Nanobody design against an XRE family transcriptional regulator

Target, an XRE family transcriptional regulator: MSEPEQLSLGAVIRDARKERGWSQTALGEKSGVSRPTIARVESDSDVTTATLAKIAEALGLTLELKGRG

Starting nanobody binder, numbered sequentially rather than by an antibody scheme: QVQLVETGGGLVQPGGSLRLSCTASGFTVGDNPMHWVRQAPGKGLEWLSGIFGPDGLAFYADSVKGRFTISRDNAKNTLYLQMNSLQPDDTAVYFCAKGKQSPYSDEPVYWGQGTQVTVSS

This is the structural model for those sequences.
């Protein structure tokens, strides 16, 4: 489950990874995204929506683009 | 000052639907990470969904994907959770939360008071 004290995008992703027992390297392998990019996402650094979609798919999270506004 | 007020909870039969609302003050919903989290009786907190960034990127926990939809109306400064196909296991207090932009922020996560949803035949 997500850590209630954080609730950032990166924290949601990290908590989902940890819930599955995966290292950042393992998530990188499963998603096709480099481990350094996983680390950047989990620290809330800027990444593309395409990168987020790959990570979400590997974690079993559904990603939806709701539009601006 | 930051405030979040949830409404829309209640008693529904299995298979029913509810829409929860979370009206925010003291900040702009569209400029901040926003979340729905629930706590079932005697259980810990379960994150359900979050919506992030100006493009409205929404993520859903596996347990609610396909049944729950997060959305926001920035003109009304309100976050929504549409809940369909409700089952007794969805019985919980539902909270909205204002998340952090960064793990380095000193600002806390802010929570509403919660709204009770009870699914019972």
């Amino acid at each position: 489950m997500s850590e209630p004290e954080q609730l950032s995008l990166g924290a949601v992703i990290r908590d989902a990874r940890k819930e599955r027992g995966w290292s950042q390297t393992a998530l990188g392998e499963k998603s096709g995204v480099s481990r350094p990019t996983i680390a950047r996402v989990e620290s809330d650094s800027d990444v593309t929506t395409a990168t987020l979609a790959k990570i979400a798919e590997a974690l079993g999270l559904t990603l939806e683009l709701k539009g601006r506004g | 000052q930051v405030q979040l007020v949830e409404t829309g909870g209640g008693l529904v039969q299995p298979g029913g639907s509810l829409r929860l609302s979370c009206t925010a003050s003291g900040f702009t919903v569209g400029d901040n990470p926003m979340h729905w989290v629930r706590q079932a009786p005697g259980k810990g907190l379960e994150w359900l969904s979050g919506i992030f960034g100006p493009d409205g990127l929404a993520f859903y926990a596996d347990s609610v994907k396909g049944r729950f939809t997060i959305s926001r109306d920035n003109a009304k400064n309100t976050l929504y959770l549409q809940m369909n196909s409700l089952q007794p296991d969805d019985t919980a207090v539902y909270f909205c939360a204002k998340g952090k932009q960064s793990p380095y922020s000193d600002e806390p996560v802010y929570w509403g008071q919660g709204t009770q949803v009870t699914v019972s035949s």

All structures and outcomes here were computed, not measured.

1. In the binder swaps p.Asp55Glu/p.Leu57Ile/p.Tyr104Arg/p.Glu107Asp, Asp55 had formed a salt bridge with target Arg68, and both it and Leu57 had touched target Leu65. Predicted binding was preserved, and the start remained the working design. The salt bridge and both Leu65 contacts disappeared, suggesting that they contributed little here.

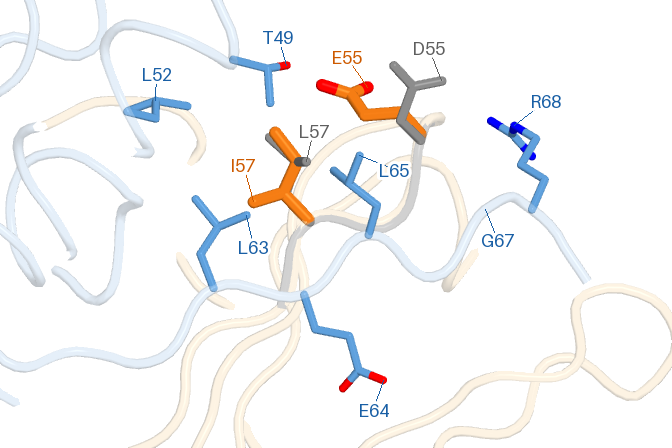
Swaps p.Leu57Ile/p.Asp55Glu with target Leu63, Leu65 and Arg68, showing old side chains in gray, new ones in orange and target residues in blue. In every panel, a dashed line is a polar contact in that particular model; only those that persist from model to model count as bonds in the text.

2. The swaps p.His35Pro/p.Ile51Trp/p.Phe52Asn/p.Asp55Leu replaced residues touching target Leu7, Lys66, Leu9 and Arg68, respectively. This binder was predicted to fall far short of the working design. It had no reliable pose, so contacts could not explain the loss, though proline may have disturbed the binder strand carrying position 35.

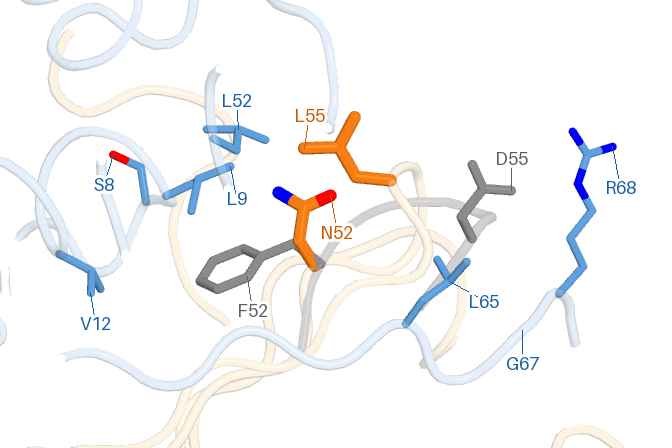
Swaps p.Asp55Leu/p.Phe52Asn, overlaid on the earlier pose, with target Leu9 and Arg68.

3. Before p.Gly30Ser/p.Gly56Ala/p.Leu57Phe/p.Pro103Ala, Gly56 had paired with the backbone of target Lys66, Leu57 had touched target Leu63 and Leu65, and Pro103 had met target Ser43 and Asp44. The swaps were predicted to make binding more potent, and all four entered the working design. Phe57 additionally reached target Leu9 and Leu52, while Ala56 and Ala103 gained backbone hydrogen bonds to target Gly67 and Asp44, respectively. The larger ring plausibly filled a leucine-lined patch better, but no swap was tested alone.

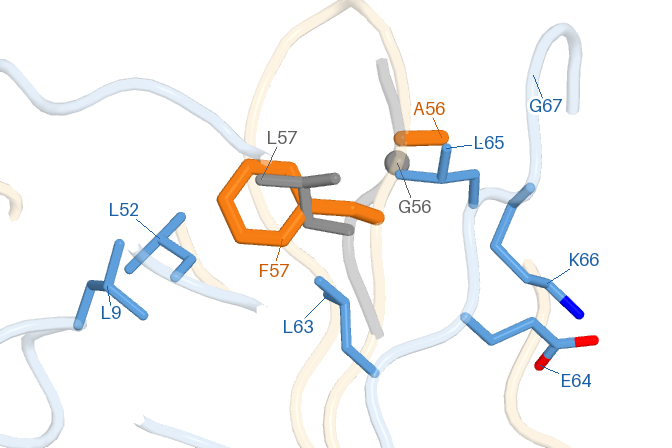
Swaps p.Leu57Phe/p.Gly56Ala with target Leu9, Leu52 and Leu63 through Gly67.

4. The swap p.Tyr104Asn removed a CDR3 ring that had only grazed target Ser43. Relative to the working design, the variant was expected to bind better, and it was carried forward. Asn104 made no lasting contact, but binder Ala103 now rested against target Gln6, so the smaller residue may have let the loop settle.

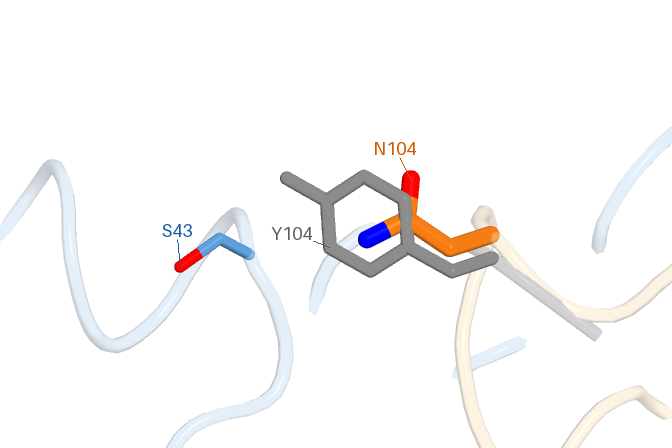
Swap p.Tyr104Asn with target Ser43.

5. The next change was p.Asp55Glu/p.Ala56Gly/p.Gln101Lys/p.Glu107Asp. Asp55 and Ala56 had together held target Lys66 through Arg68, while the others had little or no contact. The predicted hold became much looser. Positions 55 and 56 bonded only to the backbone of target Lys66, binder Phe57 left target Leu9, and binder Tyr60 lost its backbone bond to target Thr62. Glycine's flexibility may have helped CDR2 slip.

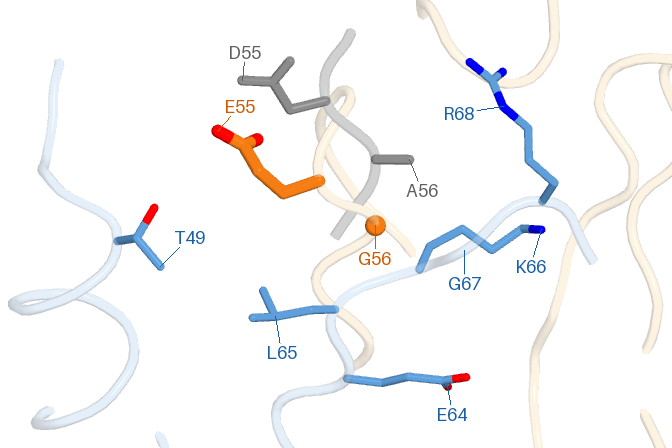
Swaps p.Asp55Glu/p.Ala56Gly with target Lys66, Gly67 and Arg68.

6. In p.Pro54Gly/p.Ala56Gly/p.Lys100Arg/p.Ala103Pro, Ala56 had bonded to target Lys66 and Gly67, and Lys100 and Ala103 had touched target Gln6. Computed binding was greatly diminished. Arg100 stayed against target Gln6, but Gly56 lacked the Gly67 bond and binder Phe57 again left target Leu9. The repetition suggested that alanine at 56 helped seat the ring, though the other swaps could have contributed.

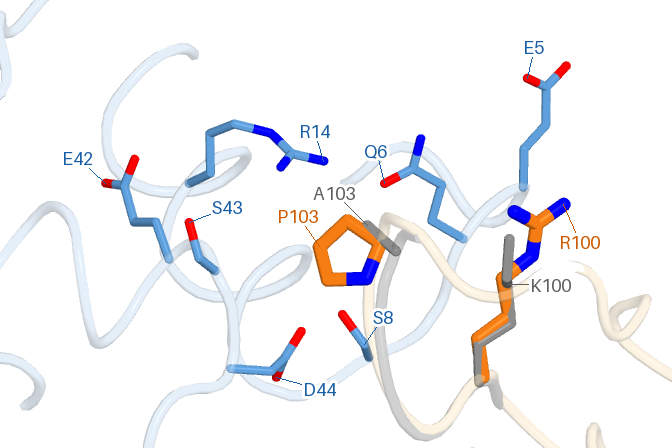
Swaps p.Ala103Pro/p.Lys100Arg with target Gln6, Ser43 and Asp44.

7. Before p.His35Pro/p.Phe52Arg/p.Phe59Leu/p.Ser102Thr, His35 had held target Leu7, Phe52 had touched target Leu9, and Phe59 had covered target Leu9, Leu52, Ala56, Leu61 and Leu63. The variant was predicted to underperform the working design by a wide margin. Its placement was uncertain, but a smaller side chain and a new charge may both have suited this oily surface poorly.

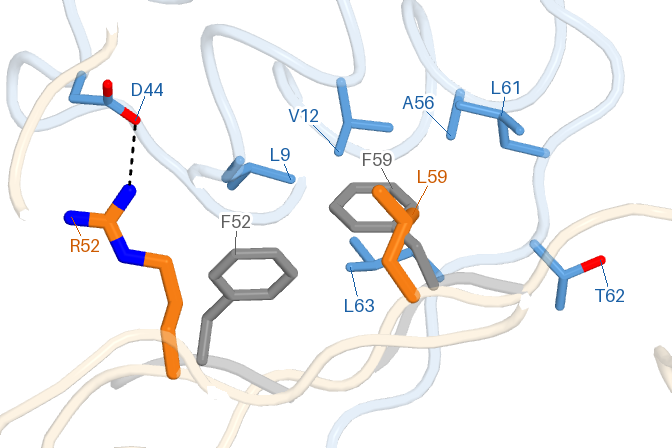
Swaps p.Phe59Leu/p.Phe52Arg with target Leu9, Ala56, Leu61 and Leu63.

8. The lone swap p.Phe57Arg replaced the ring lying among target Leu9, Leu52, Leu63 and Leu65. It was predicted to leave the binder far less potent than the working design. No dependable complex emerged. The likely cost was placing a charge among leucines, which cannot replace its interactions with water.

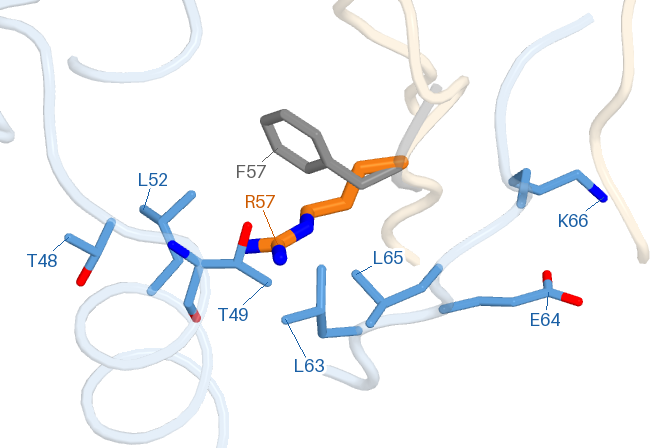
Swap p.Phe57Arg, overlaid on the earlier pose, with target Leu52, Leu63 and Leu65.

9. The swaps p.Phe52Ala/p.Asp55Tyr/p.Ala58Ile/p.Phe59Thr replaced both rings at 52 and 59 beside target Leu9, the partner of target Arg68, and an alanine paired with the backbone of target Glu64. Relative to the working design, this variant was expected to bind far worse. It could not be placed reliably, and lost hydrophobic bulk was one possible cause.

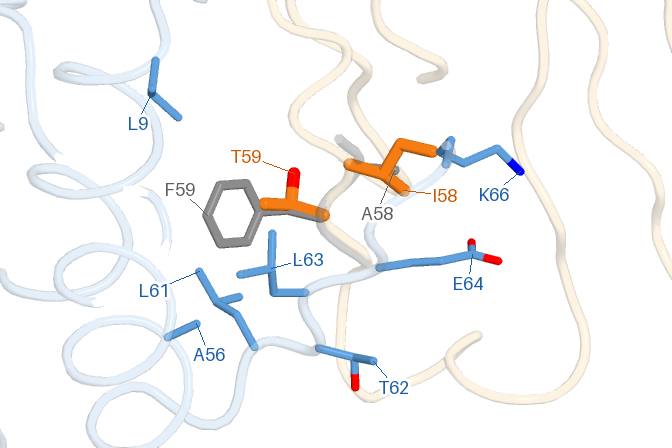
Swaps p.Phe59Thr/p.Ala58Ile, overlaid on the earlier pose, with target Leu9, Leu63 and Glu64.

10. The change p.Gln101Met altered a residue that had only brushed target Ser8 and Asp44. The modelled hold became looser. Met101 brushed the same residues, while binder Ala56, in another loop, lost its backbone bond to target Gly67. The local contacts did not explain the result.

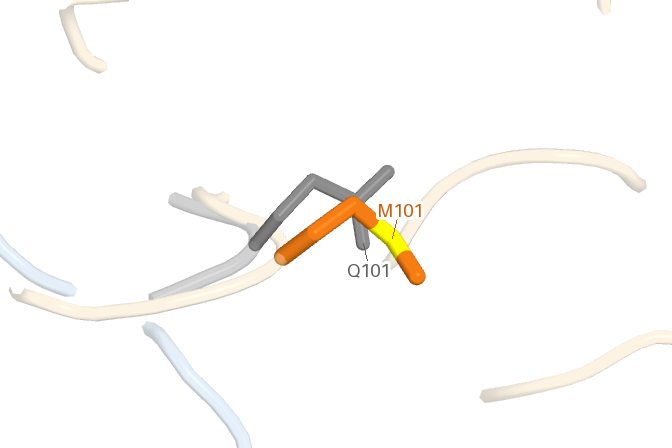
Swap p.Gln101Met, with no target residue near enough to draw.

11. In p.Asp55Thr/p.Ala56Tyr/p.Ala58Asp/p.Ser102Lys, the first three residues had lined the target stretch from Glu64 to Arg68, and Ser102 had made only glancing contacts. Predicted binding was sharply diminished. Asp58 kept its backbone bond but brought negative charge close to target Glu64, which lost a hydrogen bond with binder Tyr60. The salt bridge to target Arg68 also vanished. Charge repulsion probably contributed to the loss.

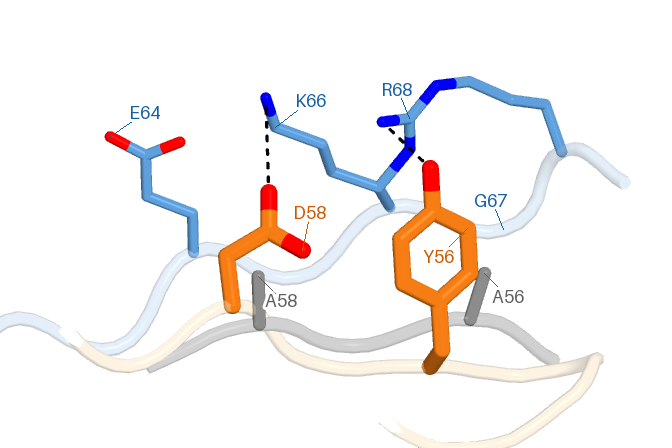
Swaps p.Ala56Tyr/p.Ala58Asp with target Glu64, Lys66 and Arg68.

12. The swaps p.His35Gly/p.Phe52Tyr/p.Gly99Ile/p.Lys100Gly changed residues facing target Gln6, Leu7 and Leu9, where His35 and Lys100 had supplied hydrogen bonds. This binder was computed to trail far behind the working design. Its pose was unresolved, but the new glycines may have removed support for the target's N-terminal segment.

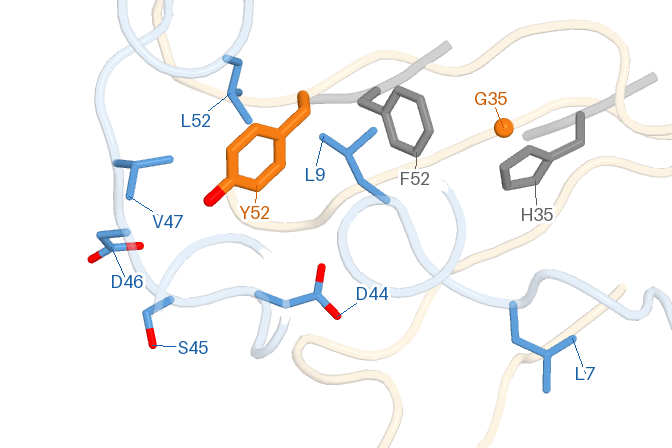
Swaps p.Phe52Tyr/p.His35Gly with target Leu7 and Leu9.

13. Of the residues replaced in p.Asp31Lys/p.Pro54Gly/p.Lys100Arg/p.Pro108Gly, only Lys100 had steadily touched the target, at Gln6. The swaps were predicted to make binding far more potent, and all joined the working design. Arg100 held target Gln6 and bonded to the backbone of target Leu7, while binder His35 lost its hydrogen bond there. Binder framework residues Val37 and Leu45 gained contact with target Met1. Removing prolines may have let the loops adjust. The swaps at 54 and 100 had also appeared in trial 6, so they did not ensure a gain.

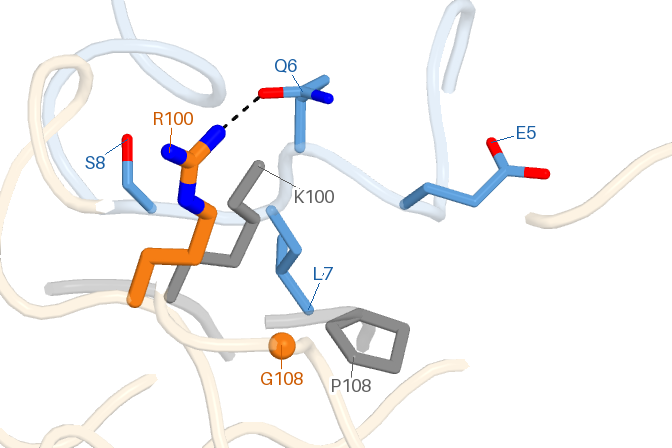
Swaps p.Lys100Arg/p.Pro108Gly with target Glu5 through Ser8.

14. The swap p.Asp55Glu lengthened a residue that by now only skimmed target Lys66 and Gly67. The variant was expected to bind about as well as the working design, and it was not kept. Glu55 made a backbone bond to target Gly67, while binder Ala103 left target Ser43. Either acid apparently suited this peripheral position.

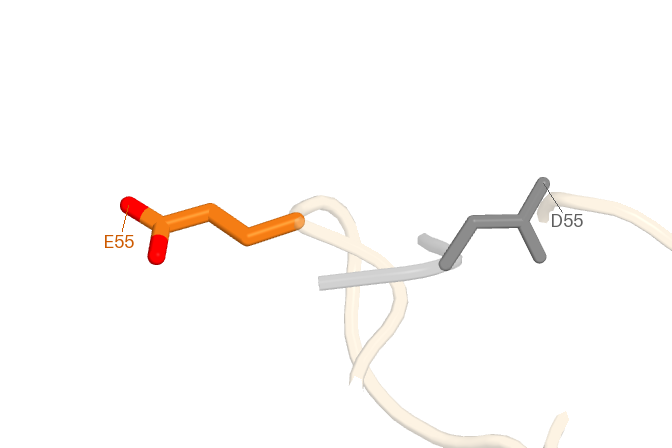
Swap p.Asp55Glu, with the old binder overlaid on the new pose and no target residue near enough to draw.

15. The change p.Phe52Ser removed a ring resting on target Leu9. The predicted hold was neither clearly tighter nor looser, and Phe52 stayed. Ser52 scarcely reached target Leu9 and binder Phe59 lost it, but binder Pro33 and His35 now met that leucine, perhaps compensating. Losing Phe52 was therefore unlikely to explain the earlier setbacks by itself.

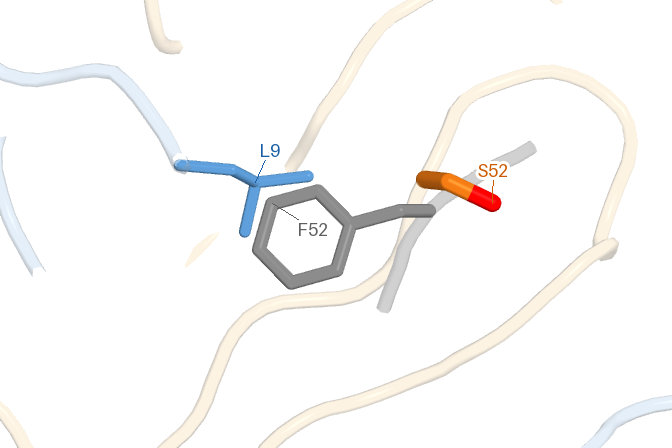
Swap p.Phe52Ser with target Leu9.

16. In p.Phe52Leu/p.Gly54Ala/p.Phe59Arg/p.Ser102Ala, the most engaged old residue was Phe59, on the target's leucine patch and its Ala56. Modelled binding was greatly diminished. No trustworthy pose was found. As in trial 8, arginine may have been a poor match for a hydrophobic surface, although here it was not isolated.

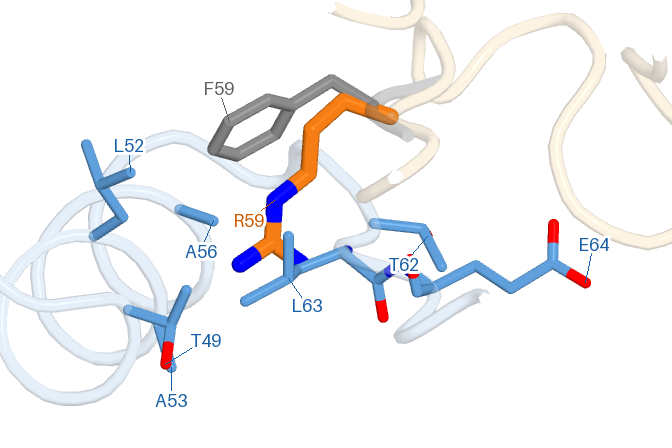
Swap p.Phe59Arg, overlaid on the earlier pose, with target Leu52, Ala56 and Leu63.

17. The swaps p.Asp55Leu/p.Ala56Asn/p.Phe57Gln/p.Ala58Trp rewrote the CDR2 stretch that had paired with target Glu64 and Lys66 and set Phe57 on the leucine patch. This binder was predicted to be far weaker than the working design. Its contacts could not be assigned, but a polar residue at 57 with bulkier neighbours may have spoiled both packing and pairing.

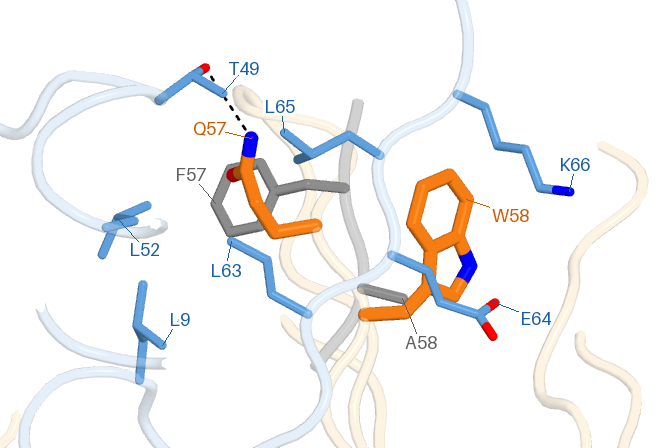
Swaps p.Phe57Gln/p.Ala58Trp with target Leu9, Leu52 and Leu63 through Lys66.

18. Before p.Phe59Met/p.Ala97Ser/p.Arg100Tyr/p.Val109Ala, Phe59 had covered the leucine patch, and Arg100 and Val109 had gripped target Gln6 and Leu7. The swaps were predicted to make binding far less potent. Met59 retained only target Ala56 and Leu61, Ala109 retained only target Glu5, and Tyr100 lacked the hydrogen bond to target Gln6. Thinner packing in both regions was a likely cause.

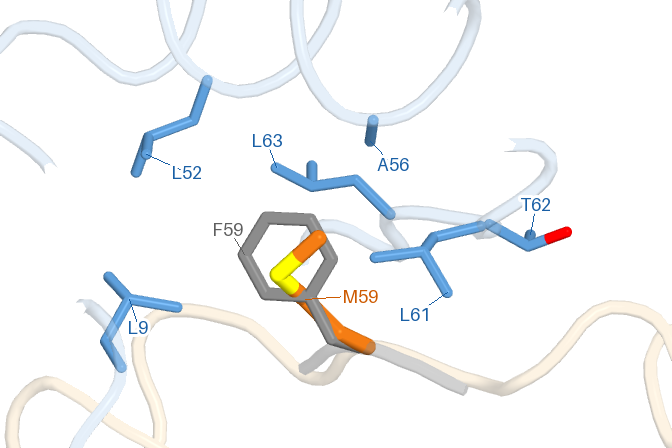
Swap p.Phe59Met with target Leu9, Leu52, Ala56, Leu61 and Leu63.

The best design came from trial 13 and was predicted to bind far better than the start. It carried p.Gly30Ser/p.Asp31Lys/p.Pro54Gly/p.Gly56Ala/p.Leu57Phe/p.Lys100Arg/p.Pro103Ala/p.Tyr104Asn/p.Pro108Gly.

Final sequence: QVQLVETGGGLVQPGGSLRLSCTASGFTVSKNPMHWVRQAPGKGLEWLSGIFGGDAFAFYADSVKGRFTISRDNAKNTLYLQMNSLQPDDTAVYFCAKGRQSANSDEGVYWGQGTQVTVSS

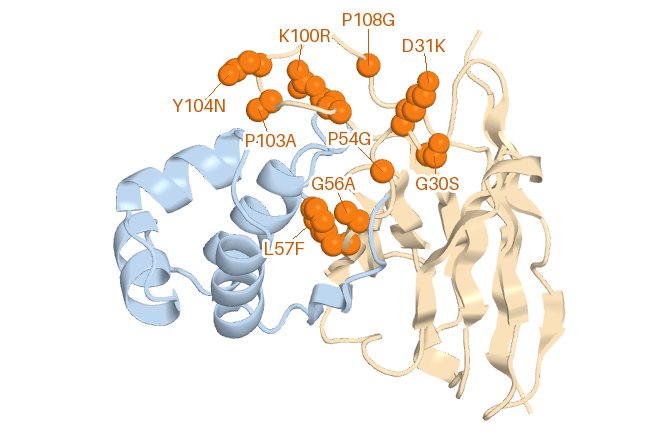
The final complex, with the target pale blue, the binder pale orange and side chains differing from the start as orange spheres.

The predictions favored phenylalanines at binder positions 57 and 59, covering the hydrophobic patch of target Leu9, Leu52, Leu61, Leu63 and Leu65. Beside them, small alanines at 56 and 58, together with Tyr60, paired backbone to backbone with target Lys66, Glu64 and Thr62. The target's N-terminal segment was held by a hydrogen-bonding arginine at binder position 100 and by packing from binder His35, Val37, Leu45, Trp47, Val109 and Trp111. In the binder's CDR3, asparagine was preferred to tyrosine at 104 and glutamine to methionine at 101, while CDR2 tolerated serine at 52 or glutamate at 55.

The clearest thing to avoid was arginine at binder position 57. On the weaker evidence of combined swaps, the predictions also disfavored losing the ring at 59, placing acid or bulk at 58, restoring glycine at 56, and putting proline or glycine at 35.